# Fitting a minibinder to CusR

How can one small protein cover greasy side chains, satisfy the charges around them and pair with the backbone of a strand? That is the problem at this site on CusR, a DNA-binding transcriptional activator from Pseudomonadota. The binder has 65 residues. All structures here are computer models, and every effect on binding is predicted from them rather than measured.

Target sequence: MTRGATRITLTSKEFTLLEFFLRHQGEVLPRSLIASQVWDMNFDSDTNAIDVAVKRLRAKIDNDFEPKLIQTVRGVGYMLEVPDGR

Starting binder: QPPPVTISARALRFRVRLTRRFRRKGERRLADRFIRFIRRLGIEEPDADFASEEELLAEFEKYIQ

Structure prediction before any mutation:
């Protein structure tokens, strides 16, 4: 029985995406870089999969929690940022 | 199909801060080992939870000893 801790279950892909963000905390990661490093895919109709995966990851780790970790950088990609500025 | 990884919301936050601390100290190899440790823990012990960063760090230190 949990003692107030919320458990979060990530698919292997979602966790791999999180690991990539953690290794690059504070770096803006272009969607193409995420696609190549986390998914083994070329630039084609599957780039929407990146946005869907980030949305699913946010739903699990950010939407119900503060501070938010994952930031959208309009026109570029995504960044995981530690709230204290580094 | 690879197995899912389970972590507590608290452990996720501790993981973010500890990984940053290792990187700030220039201990990138420890940061990488810590990330691997957390993945392994979330697969093998999905019920594990930690009340503090210190508890999580202590478990990591056992793992690397």
């Amino acid at each position: 029985m949990t003692r107030g801790a919320t458990r979060i279950t990530l698919t292997s892909k979602e966790f791999t995406l999180l690991e990539f963000f953690l290794r690059h905390q504070g770096e803006v990661l272009p969607r193409s870089l995420i696609a190549s490093q986390v998914w083994d895919m070329n630039f084609d109709s599957d780039t929407n999969a990146i946005d869907v995966a980030v949305k699913r990851l946010r739903a699990k780790i950010d939407n119900d929690f503060e501070p938010k970790l994952i930031q959208t950088v309009r026109g570029v990609g995504y960044m995981l940022e530690v709230p204290d500025g580094r | 199909q690879p197995p899912p990884v389970t972590i507590s919301a608290r452990a996720l936050r501790f993981r973010v801060r500890l990984t940053r601390r290792f990187r700030r100290k220039g201990e990138r190899r420890l940061a990488d080992r810590f990330i691997r440790f957390i993945r392994r823990l979330g697969i093998e012990e999905p019920d594990a939870d930690f009340a503090s960063e210190e508890e999580l760090l202590a478990e990591f230190e056992k793992y690397i000893q």

Each variant is built on the template, the best design so far. Residues belong to the binder unless assigned to the target.

## The strand and first helix

What is the predicted outcome of isoleucine in place of Ser8, histidine in place of Arg20 and tyrosine in place of Arg39?

A large reduction in binding. In the template, Arg20 forms a salt bridge with target Asp84 and Arg39 with target Glu19, while Ser8 only grazes the surface. The variant cannot be placed reliably. Losing the charge pairs is a plausible cause, though no substitution is isolated.

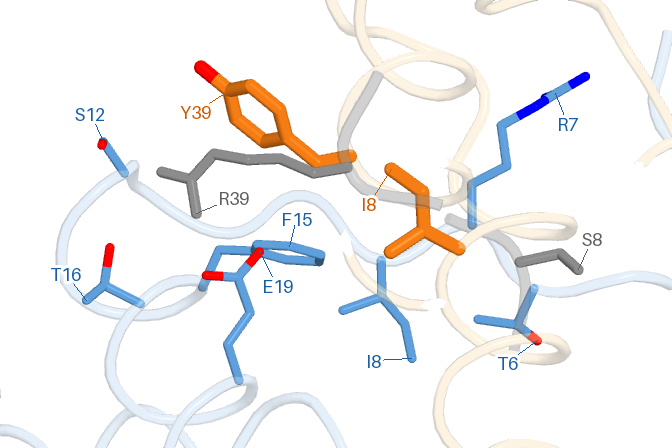
Tyrosine at 39 and isoleucine at 8, overlaid on the template's pose near target Arg7, Phe15 and Glu19, with old side chains gray, new ones orange and target residues blue. Only one of the repeated predictions is pictured each time, with dashes for its possible hydrogen bonds; a bond that most other predictions lack is treated as absent in the text.

Is binding preserved with phenylalanine in place of Ile7, alanine in place of Val16 and leucine in place of Arg23?

It is predicted to improve greatly, and this variant becomes the template. Phe7 keeps the strand's backbone hydrogen bond to target Ile8 and adds packing against target Ile8, Leu10 and Phe15, a nonpolar patch suited to a ring. In the first helix, Ala16 gives up contact with target Leu22, and Leu23 trades a hydrogen bond to target Gln25 for packing against the target's own Arg23. The ring is an attractive explanation, but the substitutions share the credit.

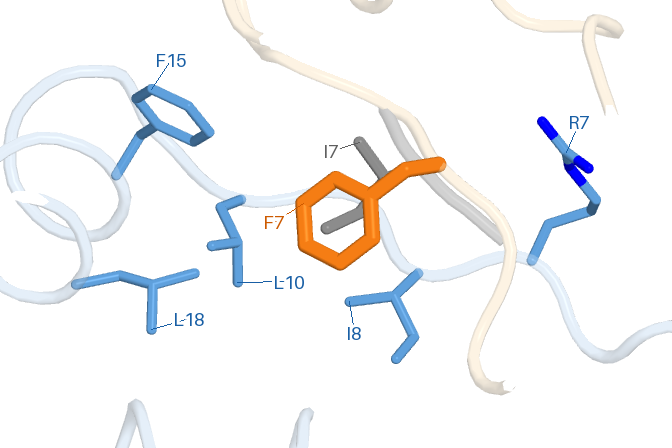
Phenylalanine in place of Ile7, beside target Ile8, Leu10 and Phe15.

Do histidine in place of Ala9 and valine in place of Thr19 leave affinity unchanged?

No, predicted affinity increases, and both are carried forward. His9, like alanine, bonds through its backbone to target Thr6 and touches target Ile8 and Phe65. Val19, like threonine, rests against target Leu22. Valine may better suit that greasy neighbor, but the unchanged contacts do not explain the gain.

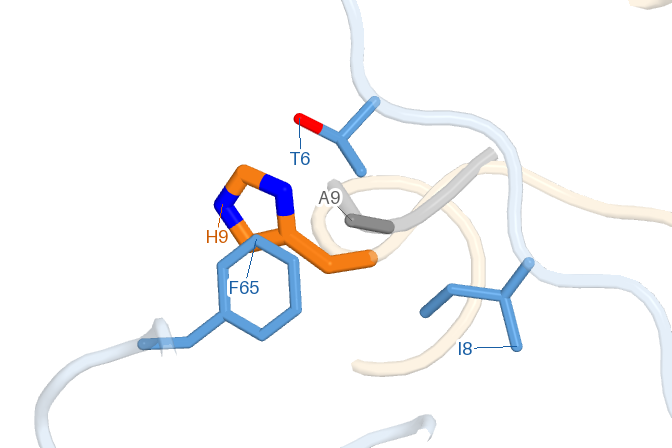
Histidine in place of Ala9, with target Thr6, Ile8 and Phe65.

## The helical face and its polar rim

Does proline in place of Gln1, with arginine in place of Leu23, tend to improve or spoil binding?

It tends to spoil predicted binding. Position 1 makes no lasting contact either way. Arg23 still lies against target Arg23, adding hydrogen bonds to the target backbone and a salt bridge with target Glu27. These additions do not explain the decline, although polar groups do pay a price for shedding water.

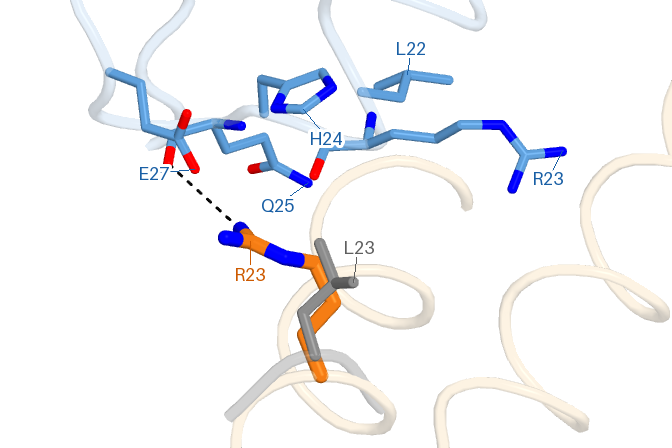
Arginine in place of Leu23, near target Arg23, Gln25 and Glu27.

Is the binder stronger with alanine in place of His9, arginine in place of Leu23 and phenylalanine in place of Ile38?

No, it is predicted to bind about as well, so the template stays. Arg23 reaches target Glu27, and Phe38 in the second helix touches target Leu22 as well as Phe15. Meanwhile Ala9 loses target Thr6 and Ile8, and Val19 loses target Leu22. Gains and losses may cancel.

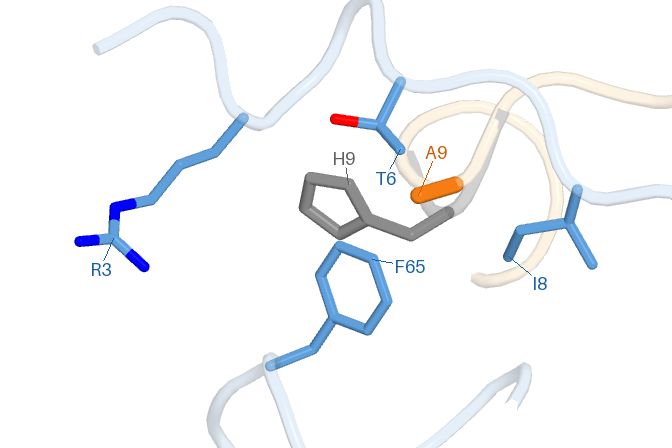
Alanine in place of His9, near target Thr6, Ile8 and Phe65.

What happens to binding with arginine in place of Ser8 and phenylalanine in place of both Leu23 and Ile38?

A large predicted reduction. In the template, Ser8 brushes target Arg7, Leu23 meets target Arg23 and Ile38 meets target Phe15. No dependable arrangement emerges for the variant, so crowding or repulsion near target Arg7 remains conjecture.

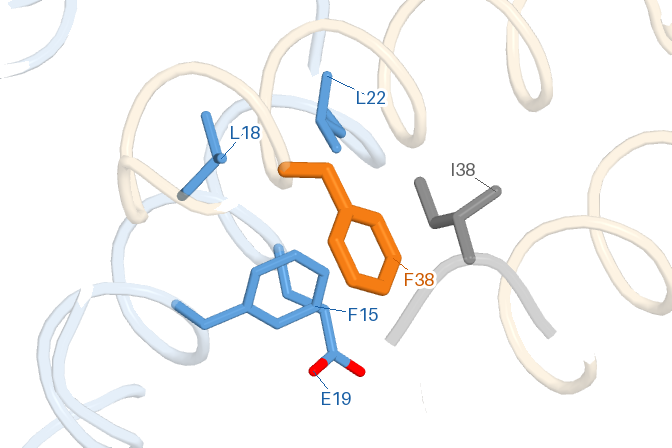
Phenylalanine in place of Ile38, overlaid on the template's pose near target Phe15, Leu18, Glu19 and Leu22.

Is binding preserved with arginine in place of Leu23 and alanine in place of Arg33?

No, modelled binding is reduced. Position 33 has no consistent partner before or after, while Arg23 again adds backbone hydrogen bonds and the bridge to target Glu27. The repeated decline suggests that this template prefers leucine despite arginine's richer contacts.

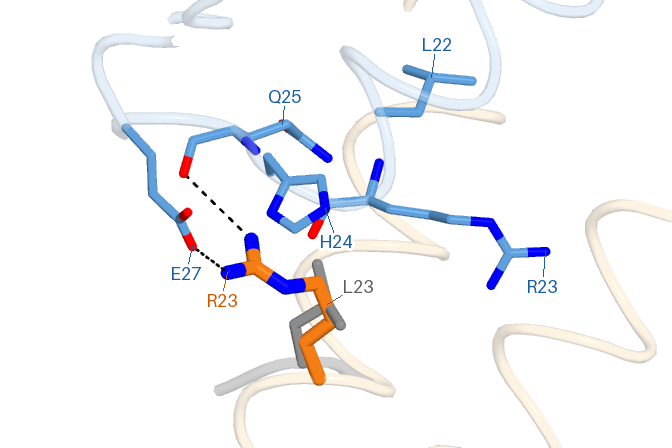
Arginine in place of Leu23, alongside target Arg23, His24, Gln25 and Glu27.

Do methionine in place of Leu12 and valine in place of Leu23 leave affinity intact?

No, predicted affinity drops. Leu12, in the first helix, nestles among target Leu18, Ile61 and Leu69, whereas methionine retains only the last. The shorter Val23 scarcely reaches target Arg23. Looser packing at either position could be responsible.

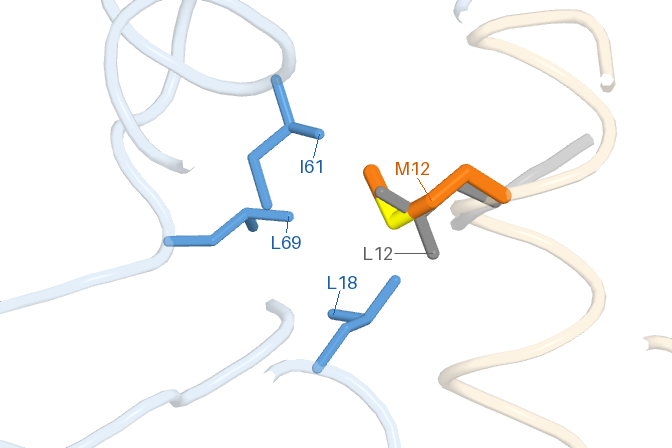
Methionine in place of Leu12, with target Leu18, Ile61 and Leu69.

## The amino-terminal segment and second helix

Does alanine in place of Val5, with valine in place of Leu23, help or harm binding?

It is predicted to harm it greatly. Ala5 keeps the strand's backbone bond to target Leu10 and its contact with target Phe15, while Val23 again falls short. Arg39 even gains a bond to the backbone of target Ser12. Alanine may bury less nonpolar surface, but the contacts do not account for so large a loss.

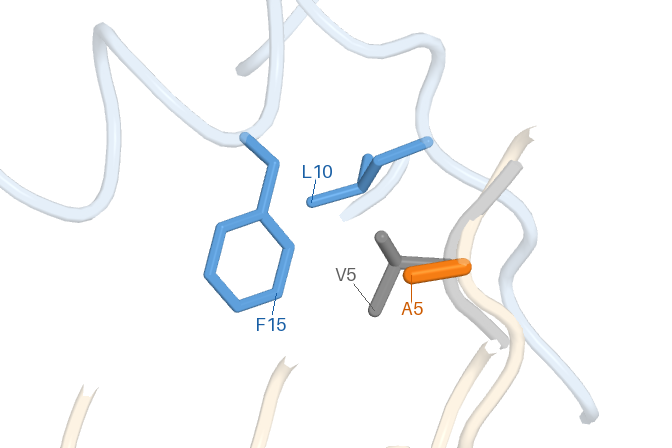
Alanine in place of Val5, beside target Leu10 and Phe15.

Do valine in place of Arg13 and asparagine in place of Arg39 make a stronger binder?

No, a weaker one is predicted. Position 13 makes only glancing contact in either form. Arg39 hydrogen-bonds to target Ser12 and Thr16 and pairs with target Glu19. The short, neutral asparagine loses all these, keeping only the packing against target Phe15, which makes it the likelier cause.

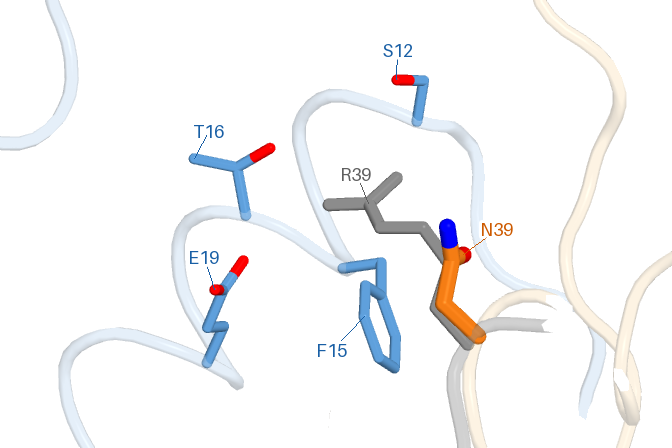
Asparagine in place of Arg39, near target Ser12, Phe15, Thr16 and Glu19.

What is the outcome of glutamate in place of both Pro2 and Asp32?

A large reduction in computed binding. The loop loses Pro2's contact with target Ser12, the second helix loses Asp32's salt bridge with target Arg23, and the binder shifts. Neither glutamate finds a steady partner, so conserving charge does not guarantee conserving a bridge.

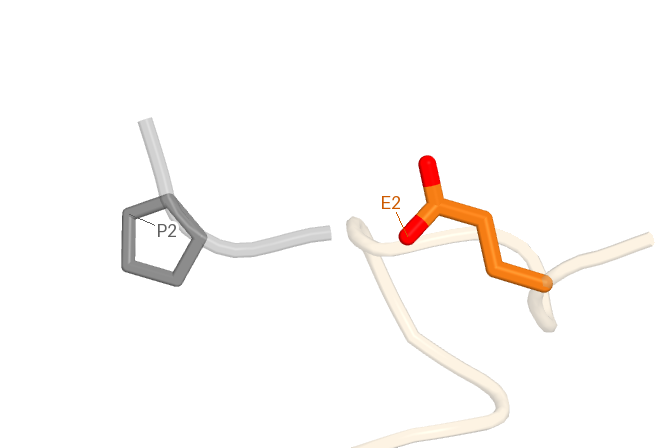
Glutamate in place of Pro2, with the old binder laid onto the new pose and no target residue close enough to draw.

Is binding preserved with isoleucine in place of Val5 and tryptophan in place of Asp32?

No, it is predicted to fall sharply, and the variant's placement is uncertain. Tryptophan cannot reproduce aspartate's charge pairing with target Arg23, and isoleucine adds bulk where valine meets target Phe15. Either could matter, though Asp32 is also missing from the preceding variant.

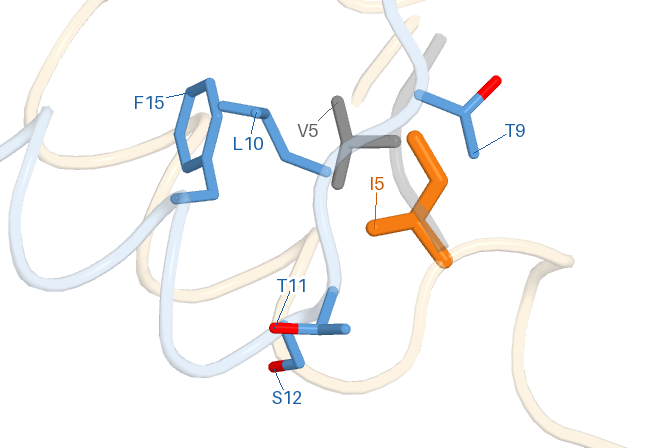
Isoleucine in place of Val5, overlaid on the template's pose near target Leu10 and Phe15.

Does affinity stay intact with valine in place of Phe7, glutamate in place of Arg39 and asparagine in place of Asp47?

No, predicted affinity drops steeply. Val7 keeps the backbone pairing but loses the ring's packing. Glu39 loses arginine's polar bonds and brings negative charge near target Glu19. A new hydrogen bond from Asn47 in the loop to target Arg7, and a bridge from Arg24 to target Asp84, apparently cannot compensate.

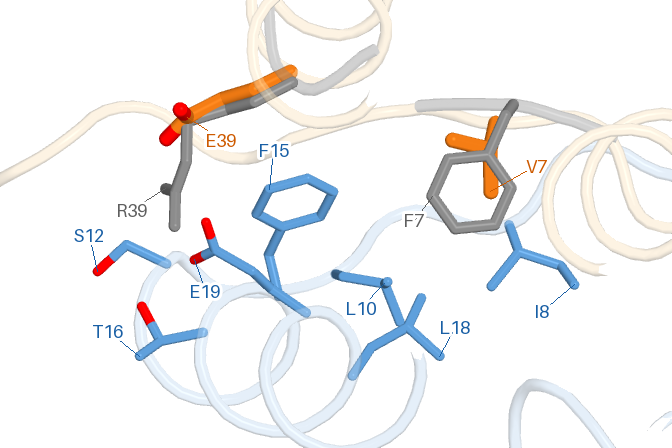
Valine in place of Phe7 and glutamate in place of Arg39, near target Ile8, Leu10, Phe15 and Glu19.

## The first helix, strand and neighboring loop

Does alanine in place of both His9 and Arg15, with arginine in place of Leu23, tend to improve or spoil binding?

It tends to improve predicted binding, and this variant becomes the template. Arg23 bonds to the target backbone, bridges to target Glu27 and touches target His24. Arg13 gains contacts with target Ile61 and Pro67, and Arg24 pairs with target Asp84, although Ala9 and Val19 lose contacts.

Position 15 has no steady partner before or after. Removing its charge or bulk may help the helix settle, since the earlier variant with Ala9 and Arg23 only breaks even. That variant also carries Phe38, however, so Ala15 is not isolated.

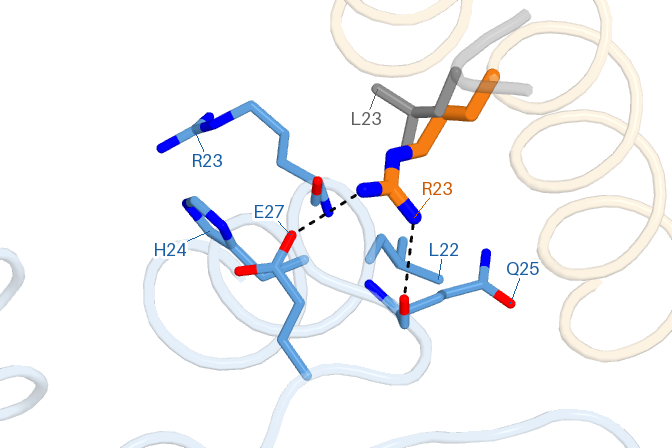
Arginine in place of Leu23, among target Leu22, Arg23, His24, Gln25 and Glu27.

Is the binder stronger with tyrosine in place of both Phe7 and Arg20, and histidine in place of Ala48?

No, it is predicted to be far weaker. The binder sits differently, with Tyr7 against target Leu22 and Arg23 instead of the strand. Tyr20 loses arginine's hold on target Val82 and Asp84, and His48 loses the loop's backbone bond to target Arg7. A hydroxyl may fit poorly in Phe7's nonpolar patch, but the rearrangement obscures individual effects.

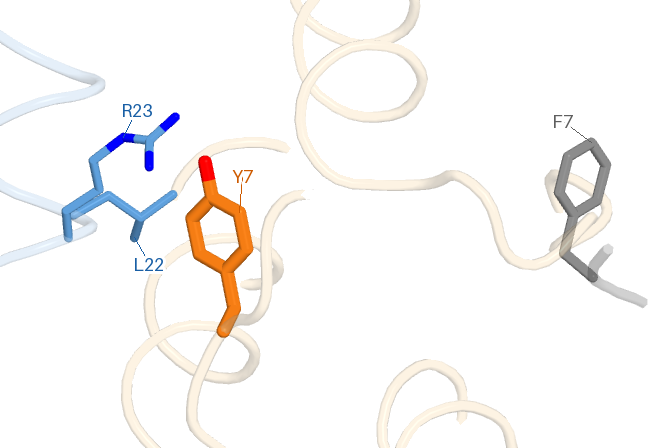
Tyrosine in place of Phe7, with the old binder laid onto the new pose, near target Leu22 and Arg23.

What is the outcome of threonine in place of Ser8, glutamine in place of Arg17 and valine in place of Pro46?

No meaningful shift in predicted binding, so the template stays. Thr8 sits more closely against target Ala5 and Arg7, Gln17 still touches target Val82, and Val46 keeps the backbone bond to target Arg7. Thr6 and Asp47 gain contacts with that arginine, perhaps offsetting the salt bridges lost by Arg24 and Asp49.

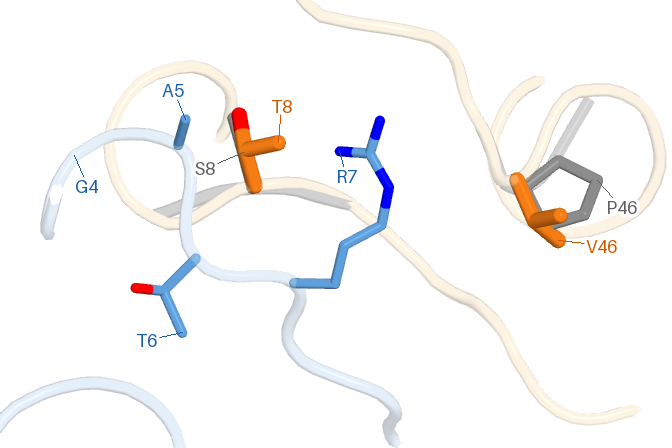
Threonine in place of Ser8 and valine in place of Pro46, near target Ala5, Thr6 and Arg7.

## The whole interface

The best design is the variant that introduces Ala15, and its predicted binding is far better than the starting binder's. It carries Phe7, Ala15, Ala16 and Val19, while positions 9 and 23 are back to their original residues.

Final binder: QPPPVTFSARALRFAARLVRRFRRKGERRLADRFIRFIRRLGIEEPDADFASEEELLAEFEKYIQ

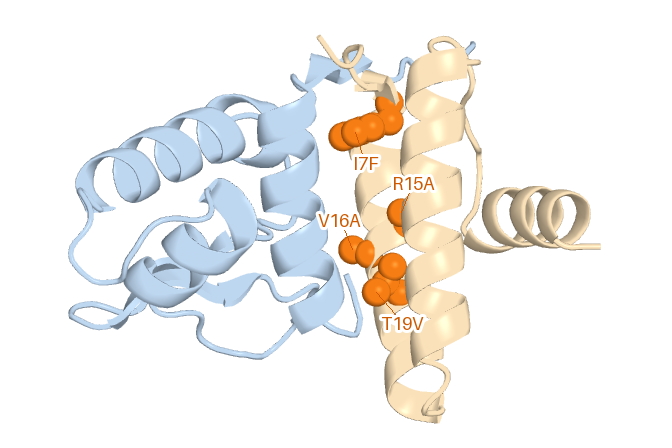
The final complex, with the target pale blue, the binder pale orange and side chains that differ from the start as orange spheres.

The predictions favor a strand that pairs with the target backbone, with valine at 5 and phenylalanine at 7 covering the patch around target Phe15. Leu12 fits among target Leu18, Ile61 and Leu69, and Ile35 and Ile38 extend the nonpolar cover. Alanine suffices at 15 and 16.

Around this core they favor complementary charges: Arg39 for target Glu19, Asp32 for target Arg23 and Arg20 for target Asp84. The choice between leucine and arginine at 23 depends on the accompanying substitutions.

Although every variant combines substitutions, the predictions argue against shrinking positions 5 and 7, putting valine at 23 or methionine at 12, and disturbing those charge pairs.